User: What is the target, and where does the binder sit?

Model: The target is a sequence annotated as preprotein translocase subunit TatC from Thiomicrospira, possibly a single domain. The site combines a helical stretch, a strand and a loop. Structures and mutation effects here are all inferred computationally, not measured.

User: The binder is a nanobody, numbered sequentially like the target.

Target: MHKVNLIGLKCPMPLIKFKKFLAENPDLLDLEVHVDDPGAIKDFPVFCKRLGFSFEVAAIEPHIIIKINK

Starting nanobody: QVQLVESGGGLAQAGGSLRLSCAASGRTSSIDVMAWFRQPPGKEREFVAAGFIGSGATYYADSVKGRFTISRDNAKNTVYLQMNSLKPEDTAVYYCAAQTTFRGVRAEYYDYWGQGTQVTVSS

This is the structural model for those sequences.
């Protein structure tokens, strides 16, 4: 499992950076996204559903953690 | 304005199950999150579970994860809490709550609250 640190970024940057990370790392299948923008709670699950990725919201405080499996 | 009405509370034995319902009415289209809180006797209200309307994501307090499941019937604007493997420490008044714009799971972020339904779990 690989940790992706997106803390400090605001919409739309968390998802933009995550998409770039995925393109640069196609072999990483299990990811743990760390983000503090509240909009991520909608944006990442919607993105995951569109791509067929599974996800779990693992934490909301002190910041949002979403576990993603490609 | 949004109204929330809980139902389904009652008495259960340890190890048993109950299903709570929360019916939402009024201007419900603005709601991002519907959640369950509980207030055990003599304690502060605490978060139990949340359902995120648009994405369908769910989130649970550690104390209930694996035992409780939140779900929603979009056609009825109703949220459910399936409570399995009940323990005496689950005894509390359970409240349905709704948040129009998600800011977090702390109680002060919720705009609307139901009146609560009592759940009592005996050993």
């Amino acid at each position: 499992m690989h940790k992706v640190n997106l803390i400090g970024l605001k919409c739309p940057m968390p998802l933009i950076k995550f998409k770039k990370f995925l393109a640069e790392n196609p072999d990483l299948l299990d990811l743990e996204v760390h983000v503090d923008d509240p909009g991520a709670i909608k944006d990442f699950p919607v993105f995951c559903k569109r791509l067929g990725f599974s996800f779990e919201v693992a934490a909301i405080e002190p910041h949002i953690i979403i576990k993603i499996n490609k | 304005q949004v109204q929330l009405v809980e139902s389904g509370g009652g008495l259960a034995q340890a190890g048993g199950s109950l299903r709570l319902s929360c019916a939402a009415s009024g201007r419900t289209s603005s709601i991002d999150v519907m959640a369950w809180f509980r207030q055990p006797p003599g304690k502060e209200r605490e978060f139990v579970a949340a359902g995120f309307i648009g994405s369908g994501a769910t989130y649970y307090a550690d104390s209930v994860k694996g035992r409780f499941t939140i779900s929603r019937d979009n056609a009825k604007n109703t949220v459910y809490l399936q409570m399995n493997s009940l323990k005496p420490e689950d005894t509390a008044v359970y409240y349905c709550a709704a948040q129009t714009t998600f800011r977090g799971v702390r109680a002060e972020y919720y705009d609307y609250w139901g009146q609560g339904t009592q759940v009592t779990v005996s050993s």

What makes contact initially?

Model: CDR2 residues Phe52, Ser55, Ala57 and Tyr59 span the site. From CDR3, Phe102 joins Phe52 against target Ile41 and Ile60, while Val105 and Arg106 meet the target's loop. Each variant builds on the best design so far, the incumbent.

User: Does Ser55→Tyr/Tyr59→Phe weaken or strengthen binding?

Model: It weakens predicted binding. Ser55 touches target Pro45 and makes a backbone hydrogen bond to Lys49; tyrosine trades both for contact with Lys42. Phe59 keeps its strand contacts and adds target Ala58, so position 55 seems the likelier cause.

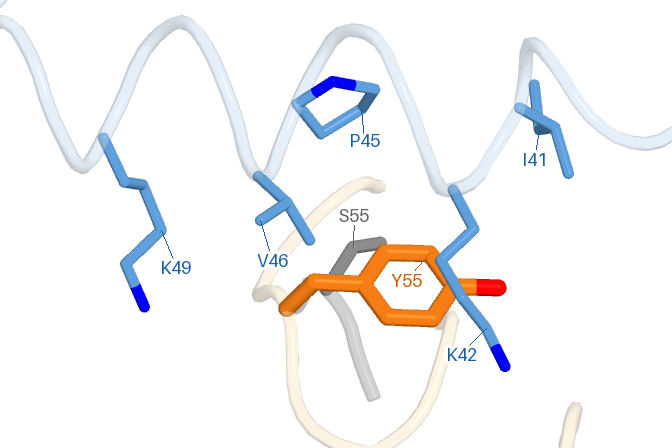
Ser55→Tyr, old side chain gray and new orange, with target residues including Lys42, Pro45 and Lys49 in blue. Here and below, any dashes link polar atoms that lie close in one sampled model; a bond that most other predictions lack is treated as absent in the text.

User: What's the verdict on Tyr59→Val?

Model: Unfavorable: much weaker predicted binding, with no reliable placement. Tyrosine lies across target Val57, Ala59 and Ile60, a hydrophobic surface valine is probably too short to cover.

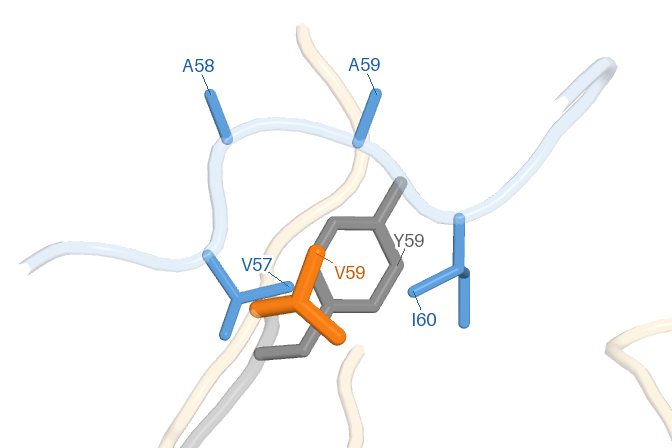
Tyr59→Val beside target Val57, Ala59 and Ile60.

User: True or false: Ser55→Trp/Tyr59→Leu makes a weaker binder.

Model: True, far weaker in prediction, with uncertain docking. Tryptophan may crowd the target's helix, and leucine lacks the flat ring that covers the strand.

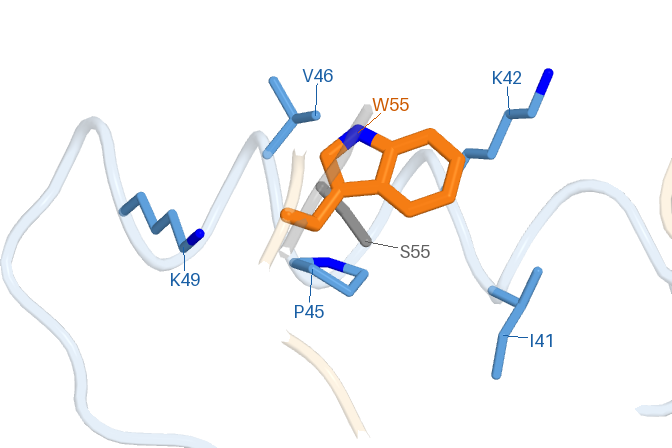
Ser55→Trp near target Lys42, Pro45 and Lys49.

User: Is Ala57→Gly/Gly104→Tyr a downgrade from the incumbent?

Model: Yes, a large predicted downgrade, without a dependable pose. Glycine removes the methyl resting against target Pro45 and Phe55, while tyrosine adds bulk where Gly104 only grazes Ile60. Either could be responsible.

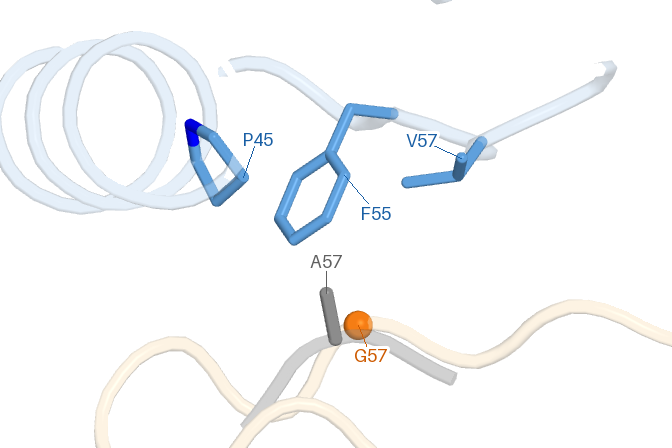
Ala57→Gly beside target Pro45, Phe55 and Val57.

User: Does Phe52→Asn/Phe102→Leu weaken or strengthen the association?

Model: It greatly weakens the modelled association, leaving the pose unresolved. Both rings covering target Ile41 and Ile60 disappear, and smaller replacements, one polar, presumably shield those isoleucines poorly.

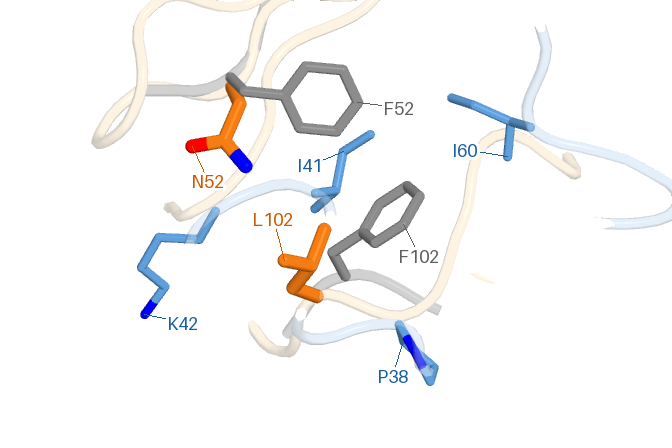
Phe52→Asn/Phe102→Leu, laid onto the earlier pose, with target Ile41 and Ile60.

User: In which direction does Phe102→Lys push binding?

Model: Sharply downward, in prediction, with no trustworthy complex. Replacing the ring with a charged chain likely spoils its hydrophobic contact with target Ile41 and Ile60.

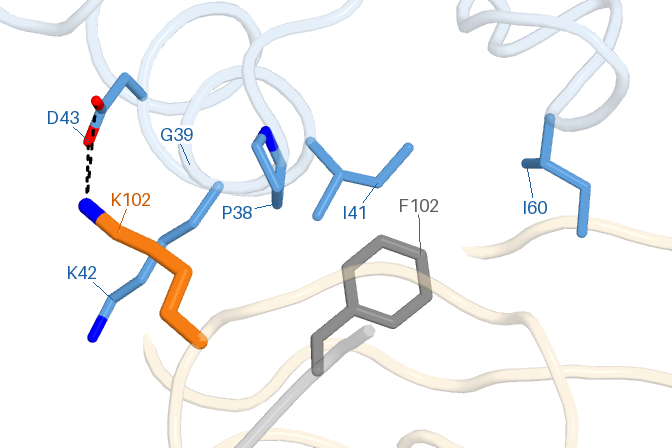
Phe102→Lys near target Ile41, Lys42 and Ile60.

User: Does Asp32→Glu/Gly56→Asp weaken or strengthen binding?

Model: It strengthens predicted binding and becomes the incumbent. Gly56 only brushes target Lys49, whereas aspartate packs against it and forms a salt bridge. Position 32, in CDR1, has no consistent contact either way. The bridge may drive the gain, which comes although Phe52 leaves target Ile60 and Ser55 loses its Pro45 contact and hydrogen bond.

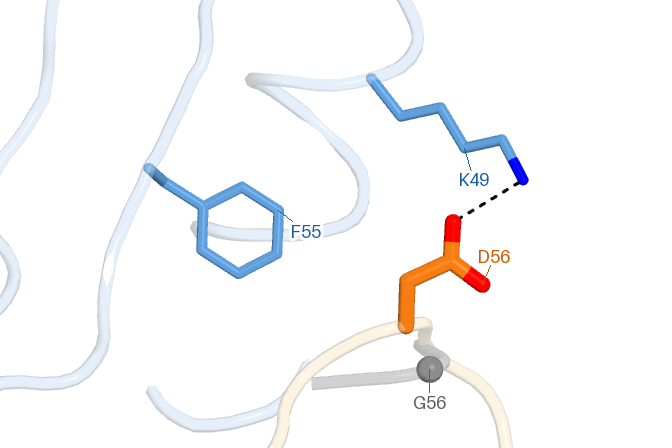
Gly56→Asp beside target Lys49 and Phe55.

User: What's the verdict on Phe52→Trp/Gly104→Ser?

Model: Unfavorable: much weaker expected binding. Yet Trp52 reaches beyond target Ile41 to Lys42 and Ile60, Ser104 hydrogen-bonds to Glu61, and binder Asp56 gains target Phe55. These added contacts don't explain the decline.

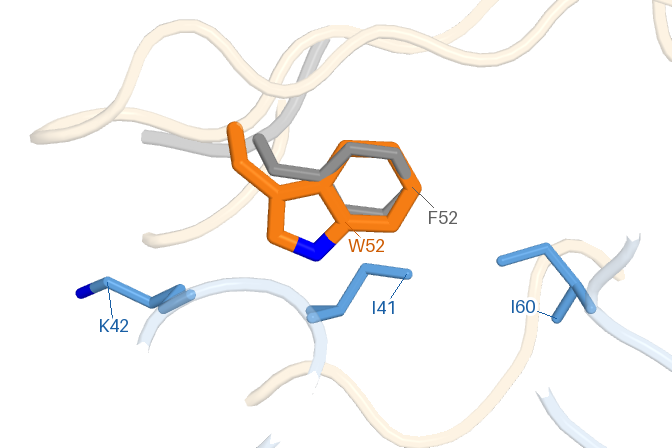
Phe52→Trp beside target Ile41, Lys42 and Ile60.

User: True or false: Phe52→Leu/Thr58→Ser makes a weaker binder.

Model: True, it is predicted to be far weaker, with no settled pose. Thr58 scarcely meets target Val57, so losing Phe52's ring against Ile41 is the likelier cause.

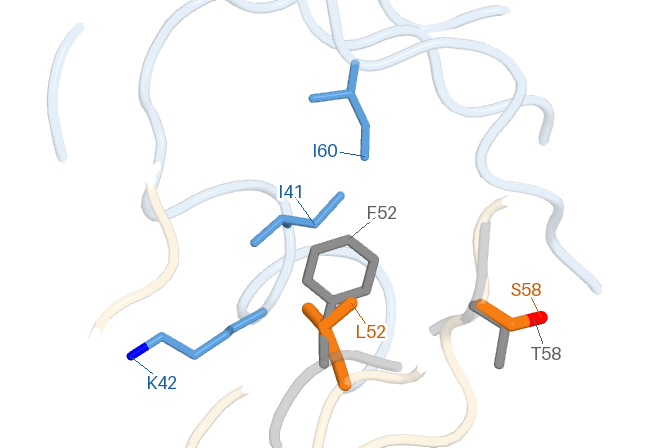
Phe52→Leu/Thr58→Ser with target Ile41, Lys42 and Ile60.

User: Is Ser55→Val a downgrade?

Model: No, essentially a lateral move in prediction, so serine stays. Both side chains lean on target Lys42, and binder Ala57 regains target Phe55. A small hydrophobic group seems tolerated here.

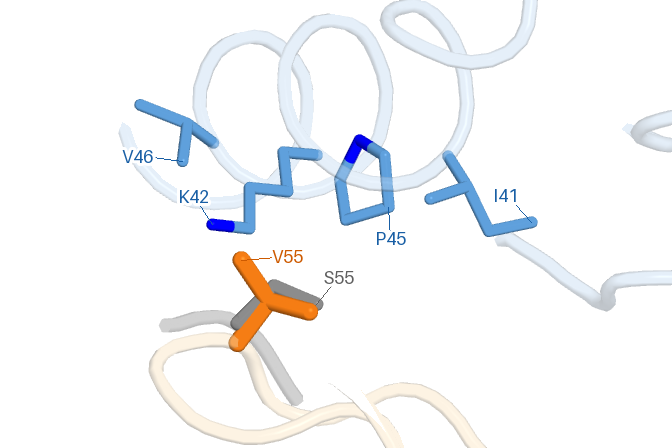
Ser55→Val near target Ile41, Lys42 and Pro45.

User: Does Tyr59→Phe/Tyr110→Phe weaken or strengthen the association?

Model: It strengthens the computed association, and both mutations carry forward. Phe59 covers target Val57, Ala59 and Ile60 just as tyrosine does, and position 110, in CDR3, has no lasting contact before or after. Shedding a hydroxyl may suit the hydrophobic strand, but contacts don't reveal which mutation helps.

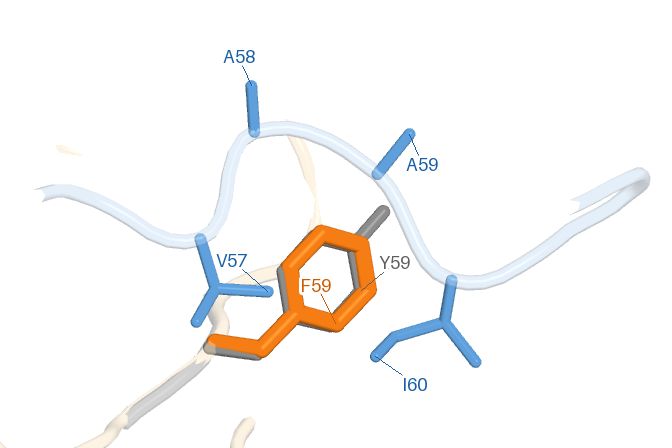
Tyr59→Phe against target Val57, Ala59 and Ile60.

User: In which direction does Ala57→Ile/Phe102→Ile push binding?

Model: Predicted binding falls steeply. Ile57 adds target Phe55 and Val57 to Pro45, while position 102 trades target Ile60 for Lys42. Phe52 regains target Ile60 and Val105 makes a backbone hydrogen bond to Glu61, but Phe59 loses target Val57, and framework Lys65 loses a salt bridge to target Glu56. The branched side chains may unseat the binder from the strand.

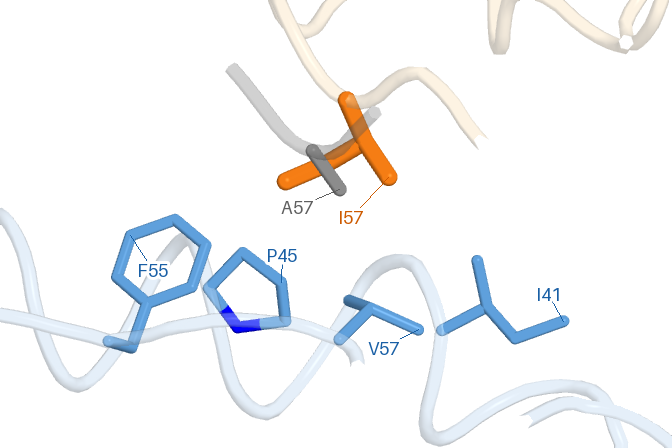
Ala57→Ile beside target Pro45, Phe55 and Val57.

User: Does Phe52→Leu/Ser55→Ile weaken or strengthen binding?

Model: It weakens predicted binding greatly, leaving the placement unclear. The ring against target Ile41 goes again, and isoleucine adds bulk where serine skims the helix. Their effects can't be separated.

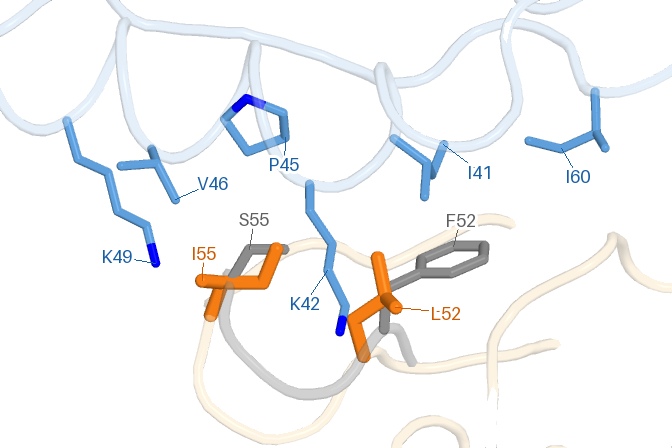
Phe52→Leu/Ser55→Ile near target Ile41, Lys42 and Pro45.

User: What's the verdict on Phe59→Pro?

Model: Unfavorable: far weaker modelled binding. Proline keeps target Val57 and Ile60 but loses Ala59. Binder Lys65 and Arg106 also release target Glu56 and Glu61, and new helix contacts from Ser55 and Ala57 don't compensate. Proline probably covers too little and may distort the backbone.

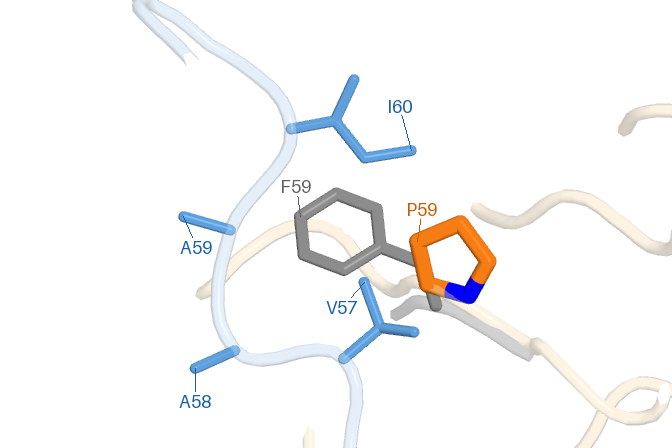
Phe59→Pro beside target Val57, Ala59 and Ile60.

User: True or false: Asp56→Pro makes a weaker binder.

Model: False, it is predicted to bind more strongly and becomes the incumbent. Proline gives up the salt bridge but nestles among target Pro45, Val46, Lys49 and Phe55. Ser55 now hydrogen-bonds to target Ile41's backbone and packs against Lys42. Broader nonpolar contact, and perhaps a stiffer loop, apparently outweigh the charge pair.

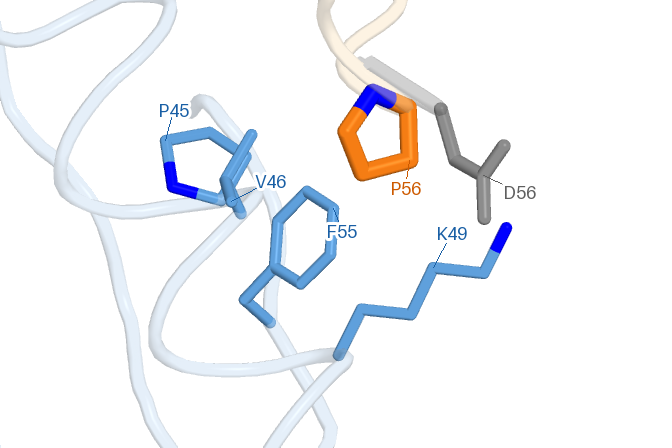
Asp56→Pro among target Pro45, Val46, Lys49 and Phe55.

User: Is Thr58→Trp/Val105→Tyr a downgrade?

Model: Yes, a severe one in prediction, with no convincing pose. Thr58 just grazes target Val57 and Val105 rests on Ile60; a large ring may not fit at one or both.

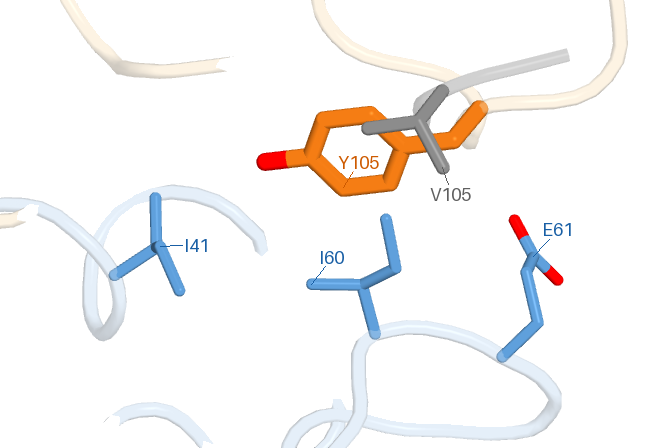
Val105→Tyr near target Ile41, Ile60 and Glu61.

User: Does Ser55→Asp weaken or strengthen the association?

Model: It weakens the expected association greatly, and docking becomes uncertain. Despite target Lys42 nearby, aspartate cannot donate serine's hydrogen bond to Ile41's backbone, and its charge may be costly against the helix.

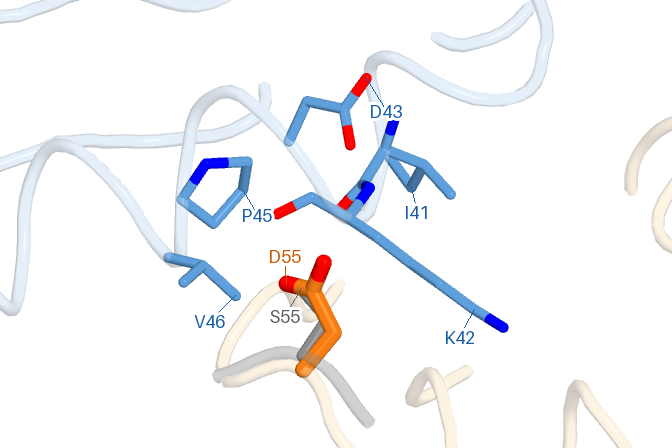
Ser55→Asp, laid onto the earlier pose, near target Ile41, Lys42 and Asp43.

User: In which direction does Ala57→Leu push binding?

Model: Far downward, in prediction, with no credible pose. Alanine sits against target Ile41 and Pro45, where leucine probably lacks room.

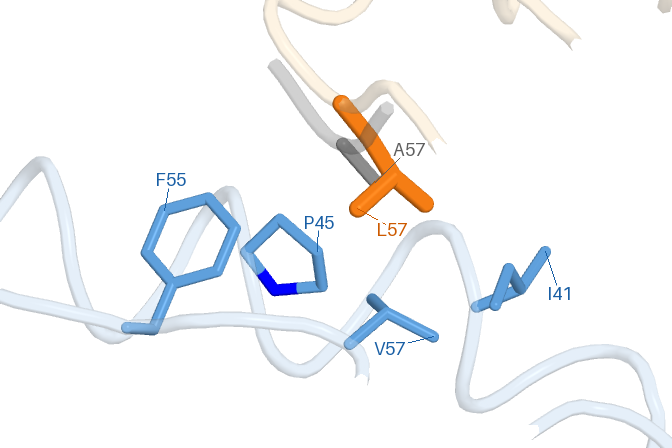
Ala57→Leu near target Ile41, Pro45 and Phe55.

User: Which design is best overall?

Model: The one carrying Asp32→Glu/Gly56→Pro/Tyr59→Phe/Tyr110→Phe. It is predicted to bind far better than the start, with a confidently modelled interface in which Glu32 now forms a salt bridge with target Lys42.

Final nanobody: QVQLVESGGGLAQAGGSLRLSCAASGRTSSIEVMAWFRQPPGKEREFVAAGFIGSPATFYADSVKGRFTISRDNAKNTVYLQMNSLKPEDTAVYYCAAQTTFRGVRAEYFDYWGQGTQVTVSS

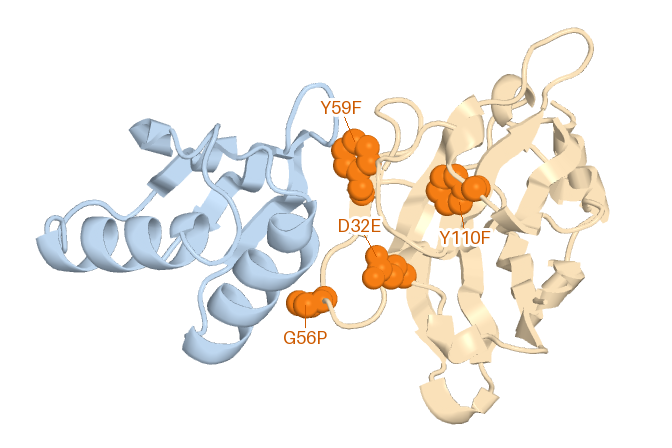
The final complex, target pale blue and binder pale orange, with side chains differing from the start as orange spheres.

User: What does this target want from a binder?

Model: The predictions favor a close hydrophobic fit. Phenylalanines at binder positions 52 and 102 cover target Ile41, with Phe102 also reaching Pro38 and Ile60. An aromatic ring at 59, phenylalanine in the best design, covers target Val57, Ala59 and Ile60.

Along the target's helix, they favor compact residues: serine at 55, proline at 56 and alanine at 57. Around this core, binder Val105 meets target Ile60, while Glu32, Lys65 and Arg106 face the oppositely charged target residues Lys42, Glu56 and Glu61.

They disfavor losing the three rings, putting lysine at 102 or aspartate at 55, and enlarging 57. Bulk at 52, 55, 58, 104 or 105 is also suspect, though the evidence comes only from paired mutations.